Refining a minibinder against a Streptomyces JAB domain-containing protein

The target is a JAB domain-containing protein from Streptomyces.

Target sequence: MTELENLTVKHGVEFAVVYKLGPGPKGTGGQYYLYSGVSNRVQVPVQADAILVYHTHPKGYAYPSPADKRLLDAFEKAGSPMRSSQIIPVGKSGMVITFTKHGVTP

Starting binder sequence: MVELVIPADNEEVEIIIVATEEAKEIVKDMIKVLRKIVRRRGGRNGPIRIVYRRANDDEEEEEEDEDWIDI

Structure prediction before any mutation:
Amino acid sequence: MTELENLTVKHGVEFAVVYKLGPGPKGTGGQYYLYSGVSNRVQVPVQADAILVYHTHPKGYAYPSPADKRLLDAFEKAGSPMRSSQIIPVGKSGMVITFTKHGVTP
Amino acid sequence: MVELVIPADNEEVEIIIVATEEAKEIVKDMIKVLRKIVRRRGGRNGPIRIVYRRANDDEEEEEEDEDWIDI
């Protein structure tokens, strides 16, 4: 189970992990950001040089919202290499959902 | 919204909290969790960044800025 899920369980809010790409090959040498939100959303900046690694859904909803899909599309349009991200639905036995701007992927 | 930059080699972090004990607890937990995530993903020992947003402390009038998306 990821530590991020436990954080949401304890505090009851969404969290998001973003990796800001570094100058190295394939973006190595970058920095990780951890964002806190509220019970049903977390605000993340749209950036050409970053990817959303994953975020939590406190109520356990195991699908990307319309806003989740819009964020991927917005990152792509800004120039980010991100084409997928992950959701951790709380209370689903360590489940991790991978999605694109088009929805859940196998 | 408060962004904190935590030095990579600092094992003790004193958080100067001007808000509540709740905010201190969340930020301390966020620091611990992000450090674990970074180690697990094989990242470099570098500074980490914590962006804390209190549920009712959105004093910014531009909550839906074009540069930010709520998810």

The structures here are computed, and every effect on binding comes from calculation rather than experiment.

When M30R+I69F is introduced into the starting binder, our first template, the predicted complex is far weaker. In the template, Met30 lies against the target's Phe15, Leu34, Tyr35 and Ser36, while Ile69 rests on its Val46 and Leu71. The candidate cannot be placed reliably, so either the charge or the bulky ring could be responsible.

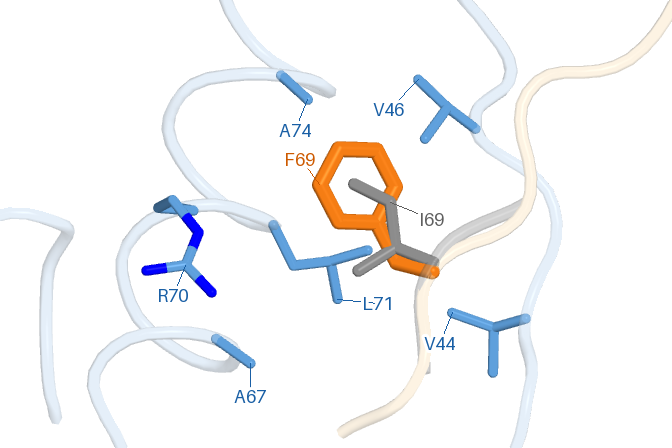
I69F beside target Val44, Val46 and Leu71, with the old side chain gray, the new one orange and target residues blue. In every panel, a dashed line is a polar contact in that particular model; some don't hold up in repeat predictions, and the text doesn't count them.

It would seem that R49K+A55I leaves predicted affinity about where it was. Lys49 gives up the arginine's hydrogen bond to target Tyr33 but still leans on that residue and keeps the backbone pairing with target Tyr32 and Leu34, which probably matters more. Ile55 only grazes the target. The template stays.

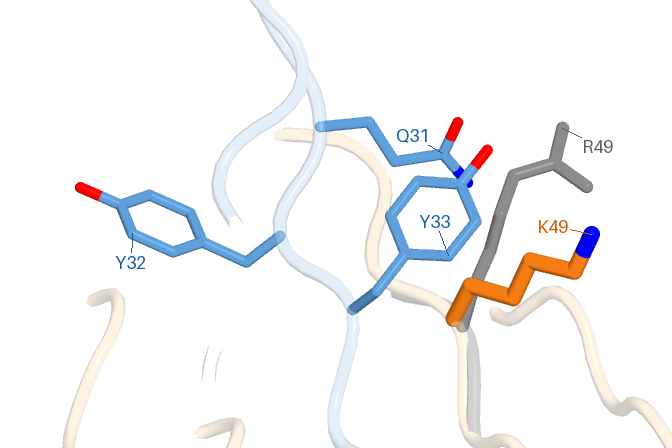
R49K with target Gln31, Tyr32 and Tyr33.

With I37K+D70N, the modelled association seems to deteriorate. The template's Ile37 sits at the edge of target Val17 and Tyr54, and its Asp70 lies along target Arg41 and Gln43. A charge may be unwelcome beside the first, largely nonpolar pair, but without a dependable pose I cannot separate the replacements.

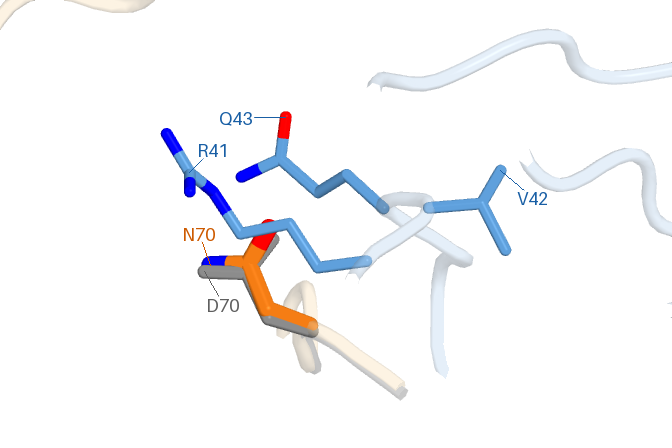
D70N with target Arg41, Val42 and Gln43.

With I37Y+Y52T introduced, the computed affinity falls, and again the binder's placement is uncertain. Both original residues make only glancing contact, Tyr52 with target Ser36, so lost contacts explain little. Tyrosine may be too large at 37, or the binder's own fold may suffer.

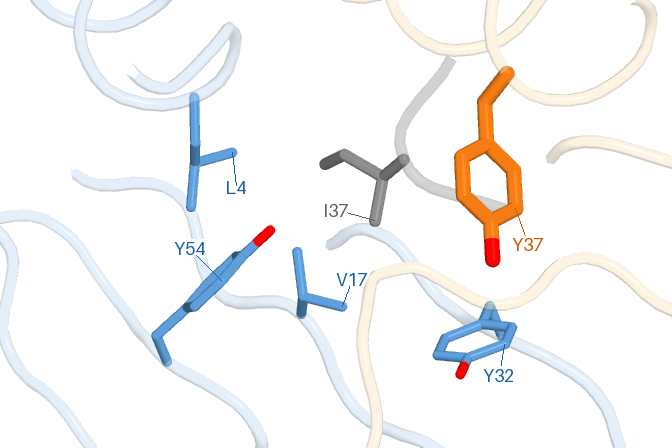
I37Y laid onto the template's pose, near target Val17, Tyr32 and Tyr54.

The predicted consequence of M30H+E66I is weakened binding, with no trustworthy pose. Glu66 has no lasting contact to lose, so suspicion falls on position 30, where a rigid, polar ring may fit target Phe15 and Leu34 less well than flexible methionine.

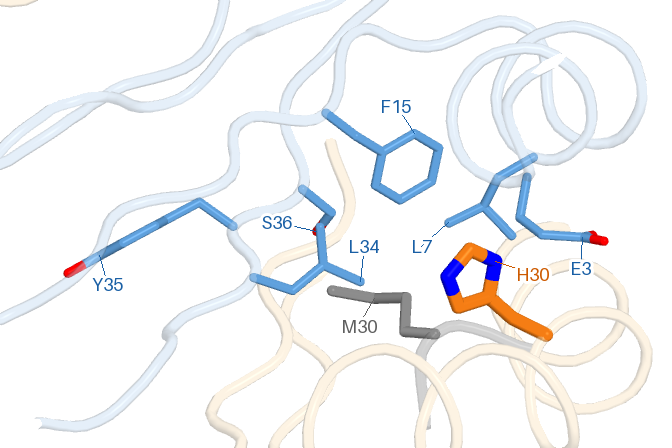
M30H laid onto the template's pose, near target Phe15, Leu34, Tyr35 and Ser36.

When R53L+A55V is introduced, the modelled complex is essentially no different. Arg53's backbone hydrogen bond to target Ser36 dwindles to a light touch from leucine, and Val55 loses alanine's faint contact with target Val38. Neither contact appears essential, and the template is unchanged.

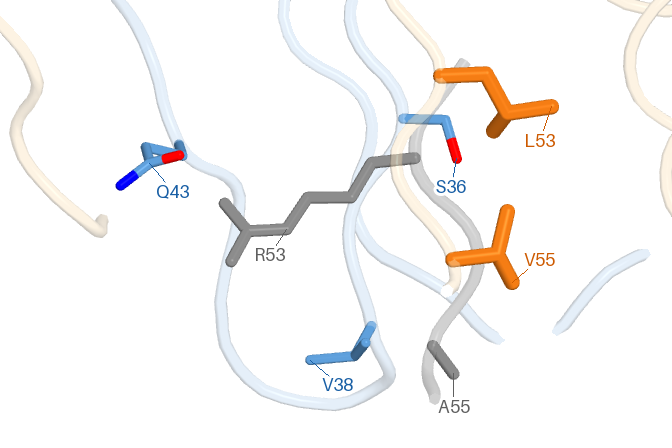
R53L+A55V with target Ser36, Val38 and Gln43.

It would seem that E3I+I69M leaves computed affinity much as before. Binder position 3 stays clear of the target. Met69 preserves the backbone pairing with target Val44 and the packing against Val46 and Leu71, and reaches on to Arg70 and Ala74, while binder Ile71 loses target Ala67. The site evidently accepts another flexible nonpolar chain, but the pair is not carried forward.

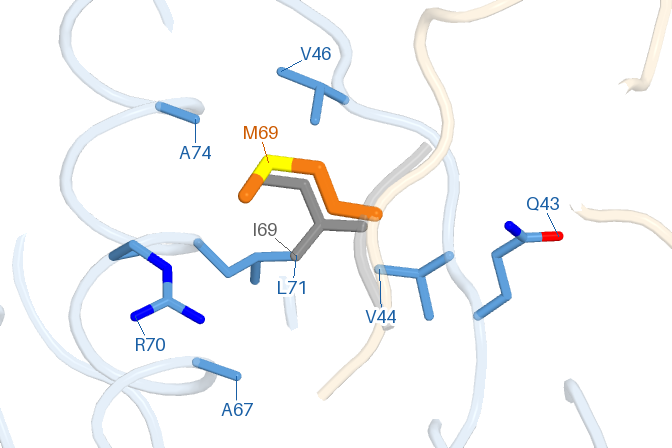
I69M with target Val44, Val46, Arg70, Leu71 and Ala74.

With M30R+P47E, the predicted association worsens and the pose becomes unreliable. Pro47 only brushes target Gln31, whereas Met30 is well surrounded. Arginine has now fared poorly with different partners, which suggests that the patch around target Phe15 and Leu34 resists a charge.

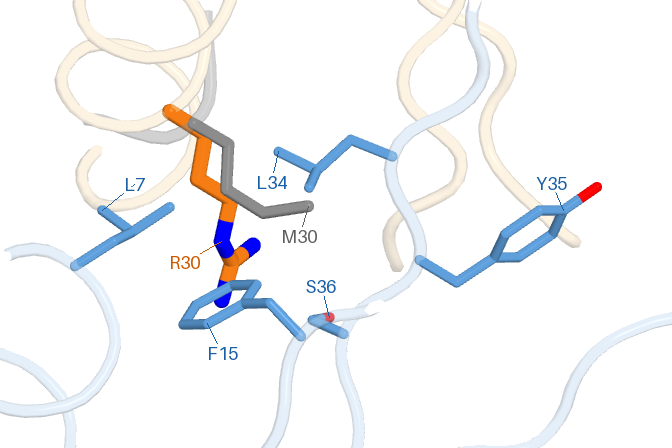
M30R with target Leu7, Phe15, Leu34, Tyr35 and Ser36.

With R41K+D70N introduced, the predicted affinity rises, and this candidate becomes the template. Binder Lys41 still rests on target Tyr32, without the arginine's hydrogen bond, and Asn70 lies against target Arg41 and Gln43 as aspartate did. These contacts do not explain the gain, and neither replacement can claim it alone. Asn70 is at least tolerated here, making I37K the likelier cause of the earlier loss.

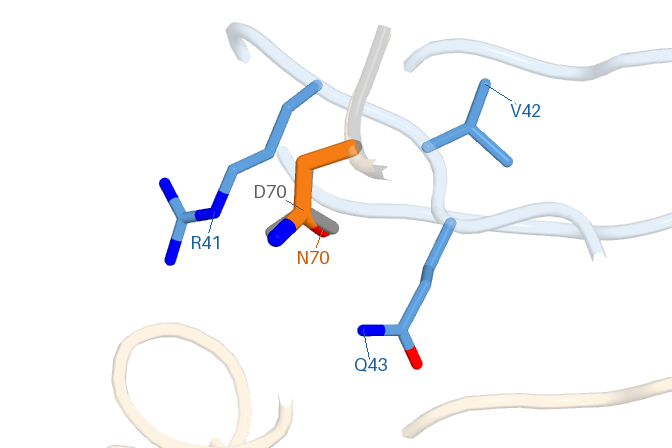
D70N alongside target Arg41, Val42 and Gln43.

The computed consequence of E3L is weaker binding. Binder Glu3 only skims target Tyr33, and leucine makes no persistent contact. Elsewhere, binder Ile37 gains target Tyr32, but Val33 loses target Leu4, Leu34 loses target Tyr33, and Arg49 loses its backbone pairing with target Tyr32. The effect looks indirect, perhaps a change in how the binder sits.

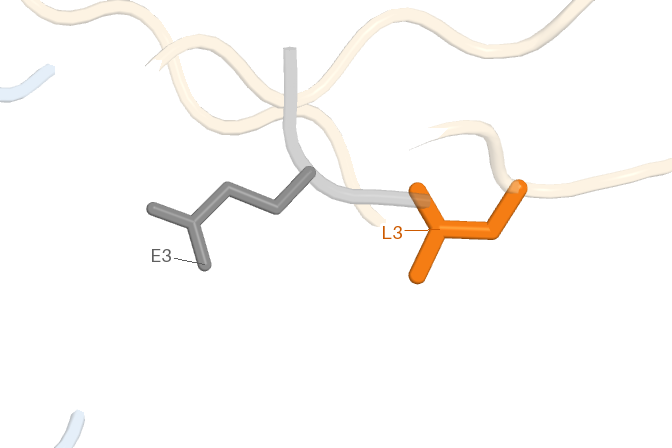
E3L, with the template laid onto the candidate's pose and no target residue close enough to draw.

When W68N+I69K is introduced, the predicted complex is weaker. Trp68 normally spreads across target Tyr35, Gln43, Val44 and Pro45, and Ile69 pairs with the backbone of target Val44. Neither polar substitute holds on, and the neighbours let go too: Asp67 from target Val46, Asn70 from target Arg41 and Gln43. Nonpolar side chains probably keep this binder strand seated.

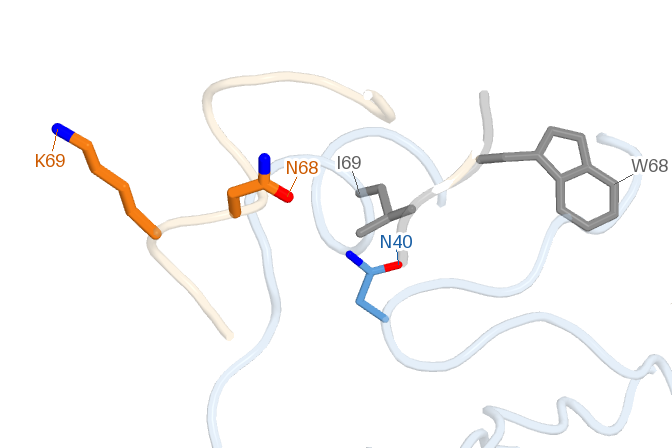
W68N+I69K near target Asn40, with the template laid onto the candidate's pose.

It would seem that L34Y leaves modelled affinity lower. The binder's leucine nestles against target Tyr32, Tyr33 and Leu34. Tyrosine loses Tyr33 and makes a hydrogen bond to the backbone of Tyr32, while binder Arg49 loses its own pairing with that backbone. The larger, polar ring may be competing with the binder's strand, and a new contact from Pro47 to target Gln31 does not compensate.

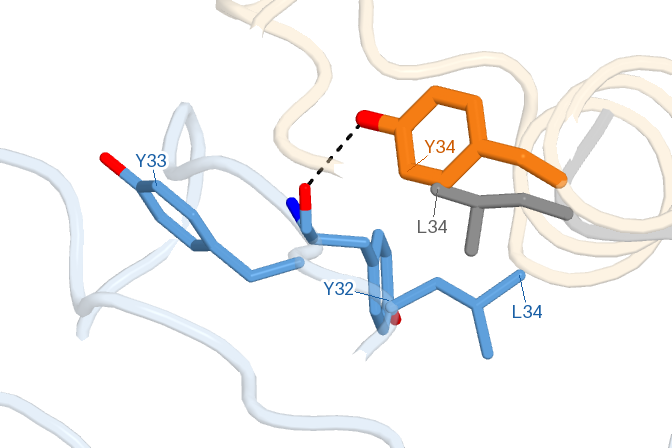
L34Y with target Tyr32, Tyr33 and Leu34.

With K36R, the predicted association seems to hold. Lys36 lies against target Glu3, and arginine makes looser contact while keeping the positive charge, which may be enough beside an acidic residue. The template retains lysine.

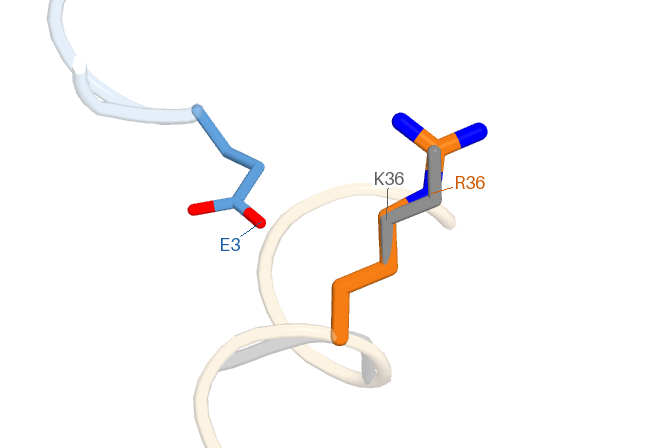
K36R with target Glu3.

With M30W+K41L introduced, the computed affinity falls steeply and no convincing pose emerges. Leucine removes the charge of the binder lysine beside target Tyr32, and tryptophan is probably too bulky for methionine's place by target Phe15 and Leu34. Every candidate lacking Met30 has suffered, although each has carried another replacement.

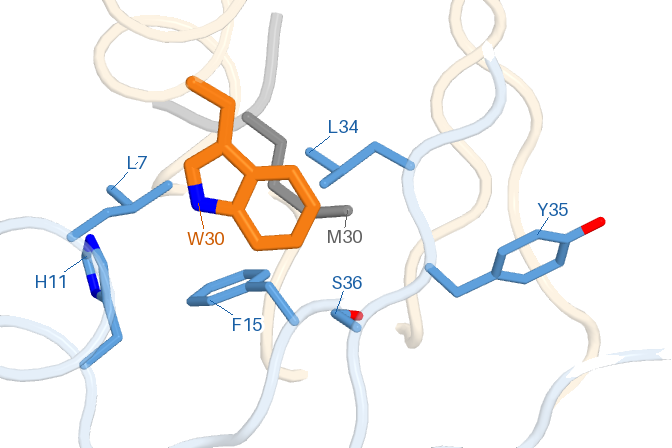
M30W with target Leu7, His11, Phe15, Leu34, Tyr35 and Ser36.

The predicted consequence of E66V is weakened binding. Glu66 now just reaches target Val46, valine does not, and binder Ile69 gains target Arg70. That hardly explains the loss. Valine and isoleucine both branch close to the backbone and may suit this binder helix poorly, so E66I could have contributed to the earlier decline with M30H.

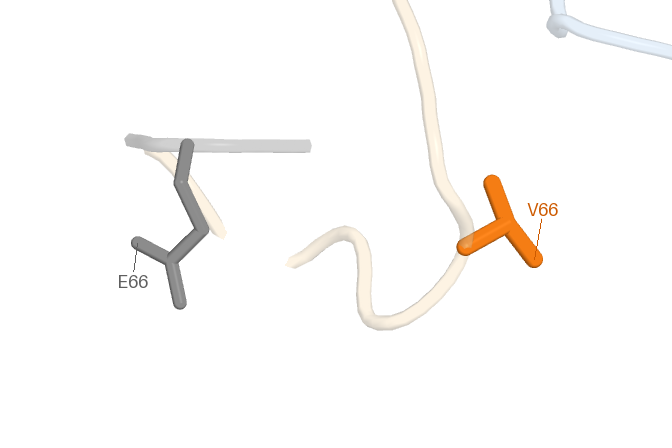
E66V, with the template laid onto the candidate's pose and no target residue near enough to show.

When M1S+E63L is introduced, the modelled complex is tighter, giving a new template. Met1 and Glu63 both graze target Gln43; afterwards Ser1 grazes target Arg83 and Leu63 has no stable contact. The pose itself moves. Binder Leu4 meets target Pro81, Ile6 meets target Tyr19, and Glu11 hydrogen-bonds to the backbone of target Gly29. Meanwhile Glu25 loses its salt bridge to target Lys10, and Arg49 loses its hold on target Tyr32 and Tyr33. The gain probably comes from this rearrangement, which I cannot assign to either replacement.

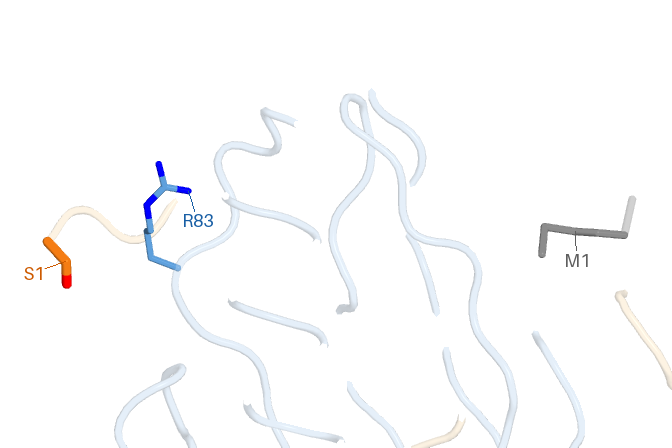
M1S near target Arg83, with the previous template laid onto the candidate's pose.

It would seem that I26L leaves predicted affinity higher, and it is carried forward. Leucine contacts target His11 and Phe15 just as isoleucine does, but its different branching may seat the helix better. Binder Glu25 recovers its salt bridge to target Lys10, and Thr20 now hydrogen-bonds to target Ser36 and rests on Gly37. Binder Ile17 loses target Leu34, and Ile71 loses target Val44.

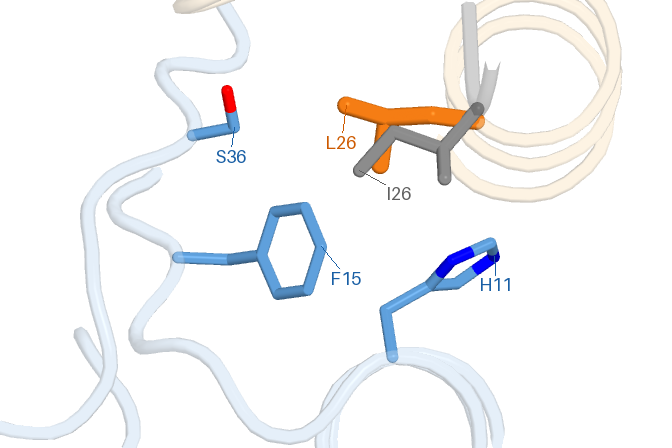
I26L with target His11, Phe15 and Ser36.

The best design therefore carries M1S+I26L+R41K+E63L+N70 in place of the starting residues, the asparagine coming from D70N. It is predicted to bind far better than the start, with a confidently modelled interface.

Final binder sequence: SVELVIPADNEEVEIIIVATEEAKELVKDMIKVLRKIVRRKGGRNGPIRIVYRRANDDEEEELEDEDWINI

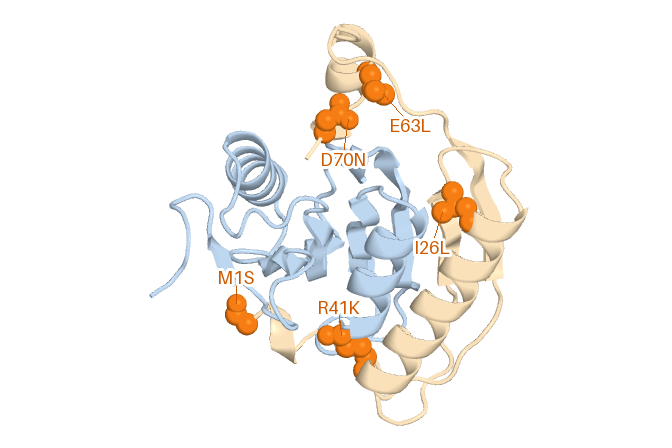
The whole final complex, with the target pale blue, the binder pale orange and side chains that differ from the start as orange spheres.

For this target, the predictions favor a binder that lays a helix across a largely nonpolar patch and pairs its backbone with the target strands alongside. On the helix, they favor leucine at 26 against target His11 and Phe15, methionine at 30 against Phe15 and Leu34, and leucine at 34 against Tyr32 through Leu34, with isoleucine retained at 37 by Tyr54. Charged residues line the rim: binder Glu25 and Asp29 meet target Lys10, and binder Lys36 and Arg40 meet target Glu3.

The target's stretch from Tyr32 to Ser36 takes a partner strand. Binder Arg49 and Val51 supply it at the start, and Glu14, Ile16 and Val18 in the final model, so the backbone pairing seems to matter more than which strand provides it. The binder's tail pairs with target Val42, Val44 and Val46, where the models favor a broad aromatic at 68, isoleucine or methionine at 69, and the retained Ile71 against target Val42, His55 and Leu71.

The predictions argue against tyrosine at binder position 34, leucine at 3 and valine at 66. Less directly, since these came in pairs, they discourage charges or rings at 30 and 37 and polar residues at 68 and 69 together.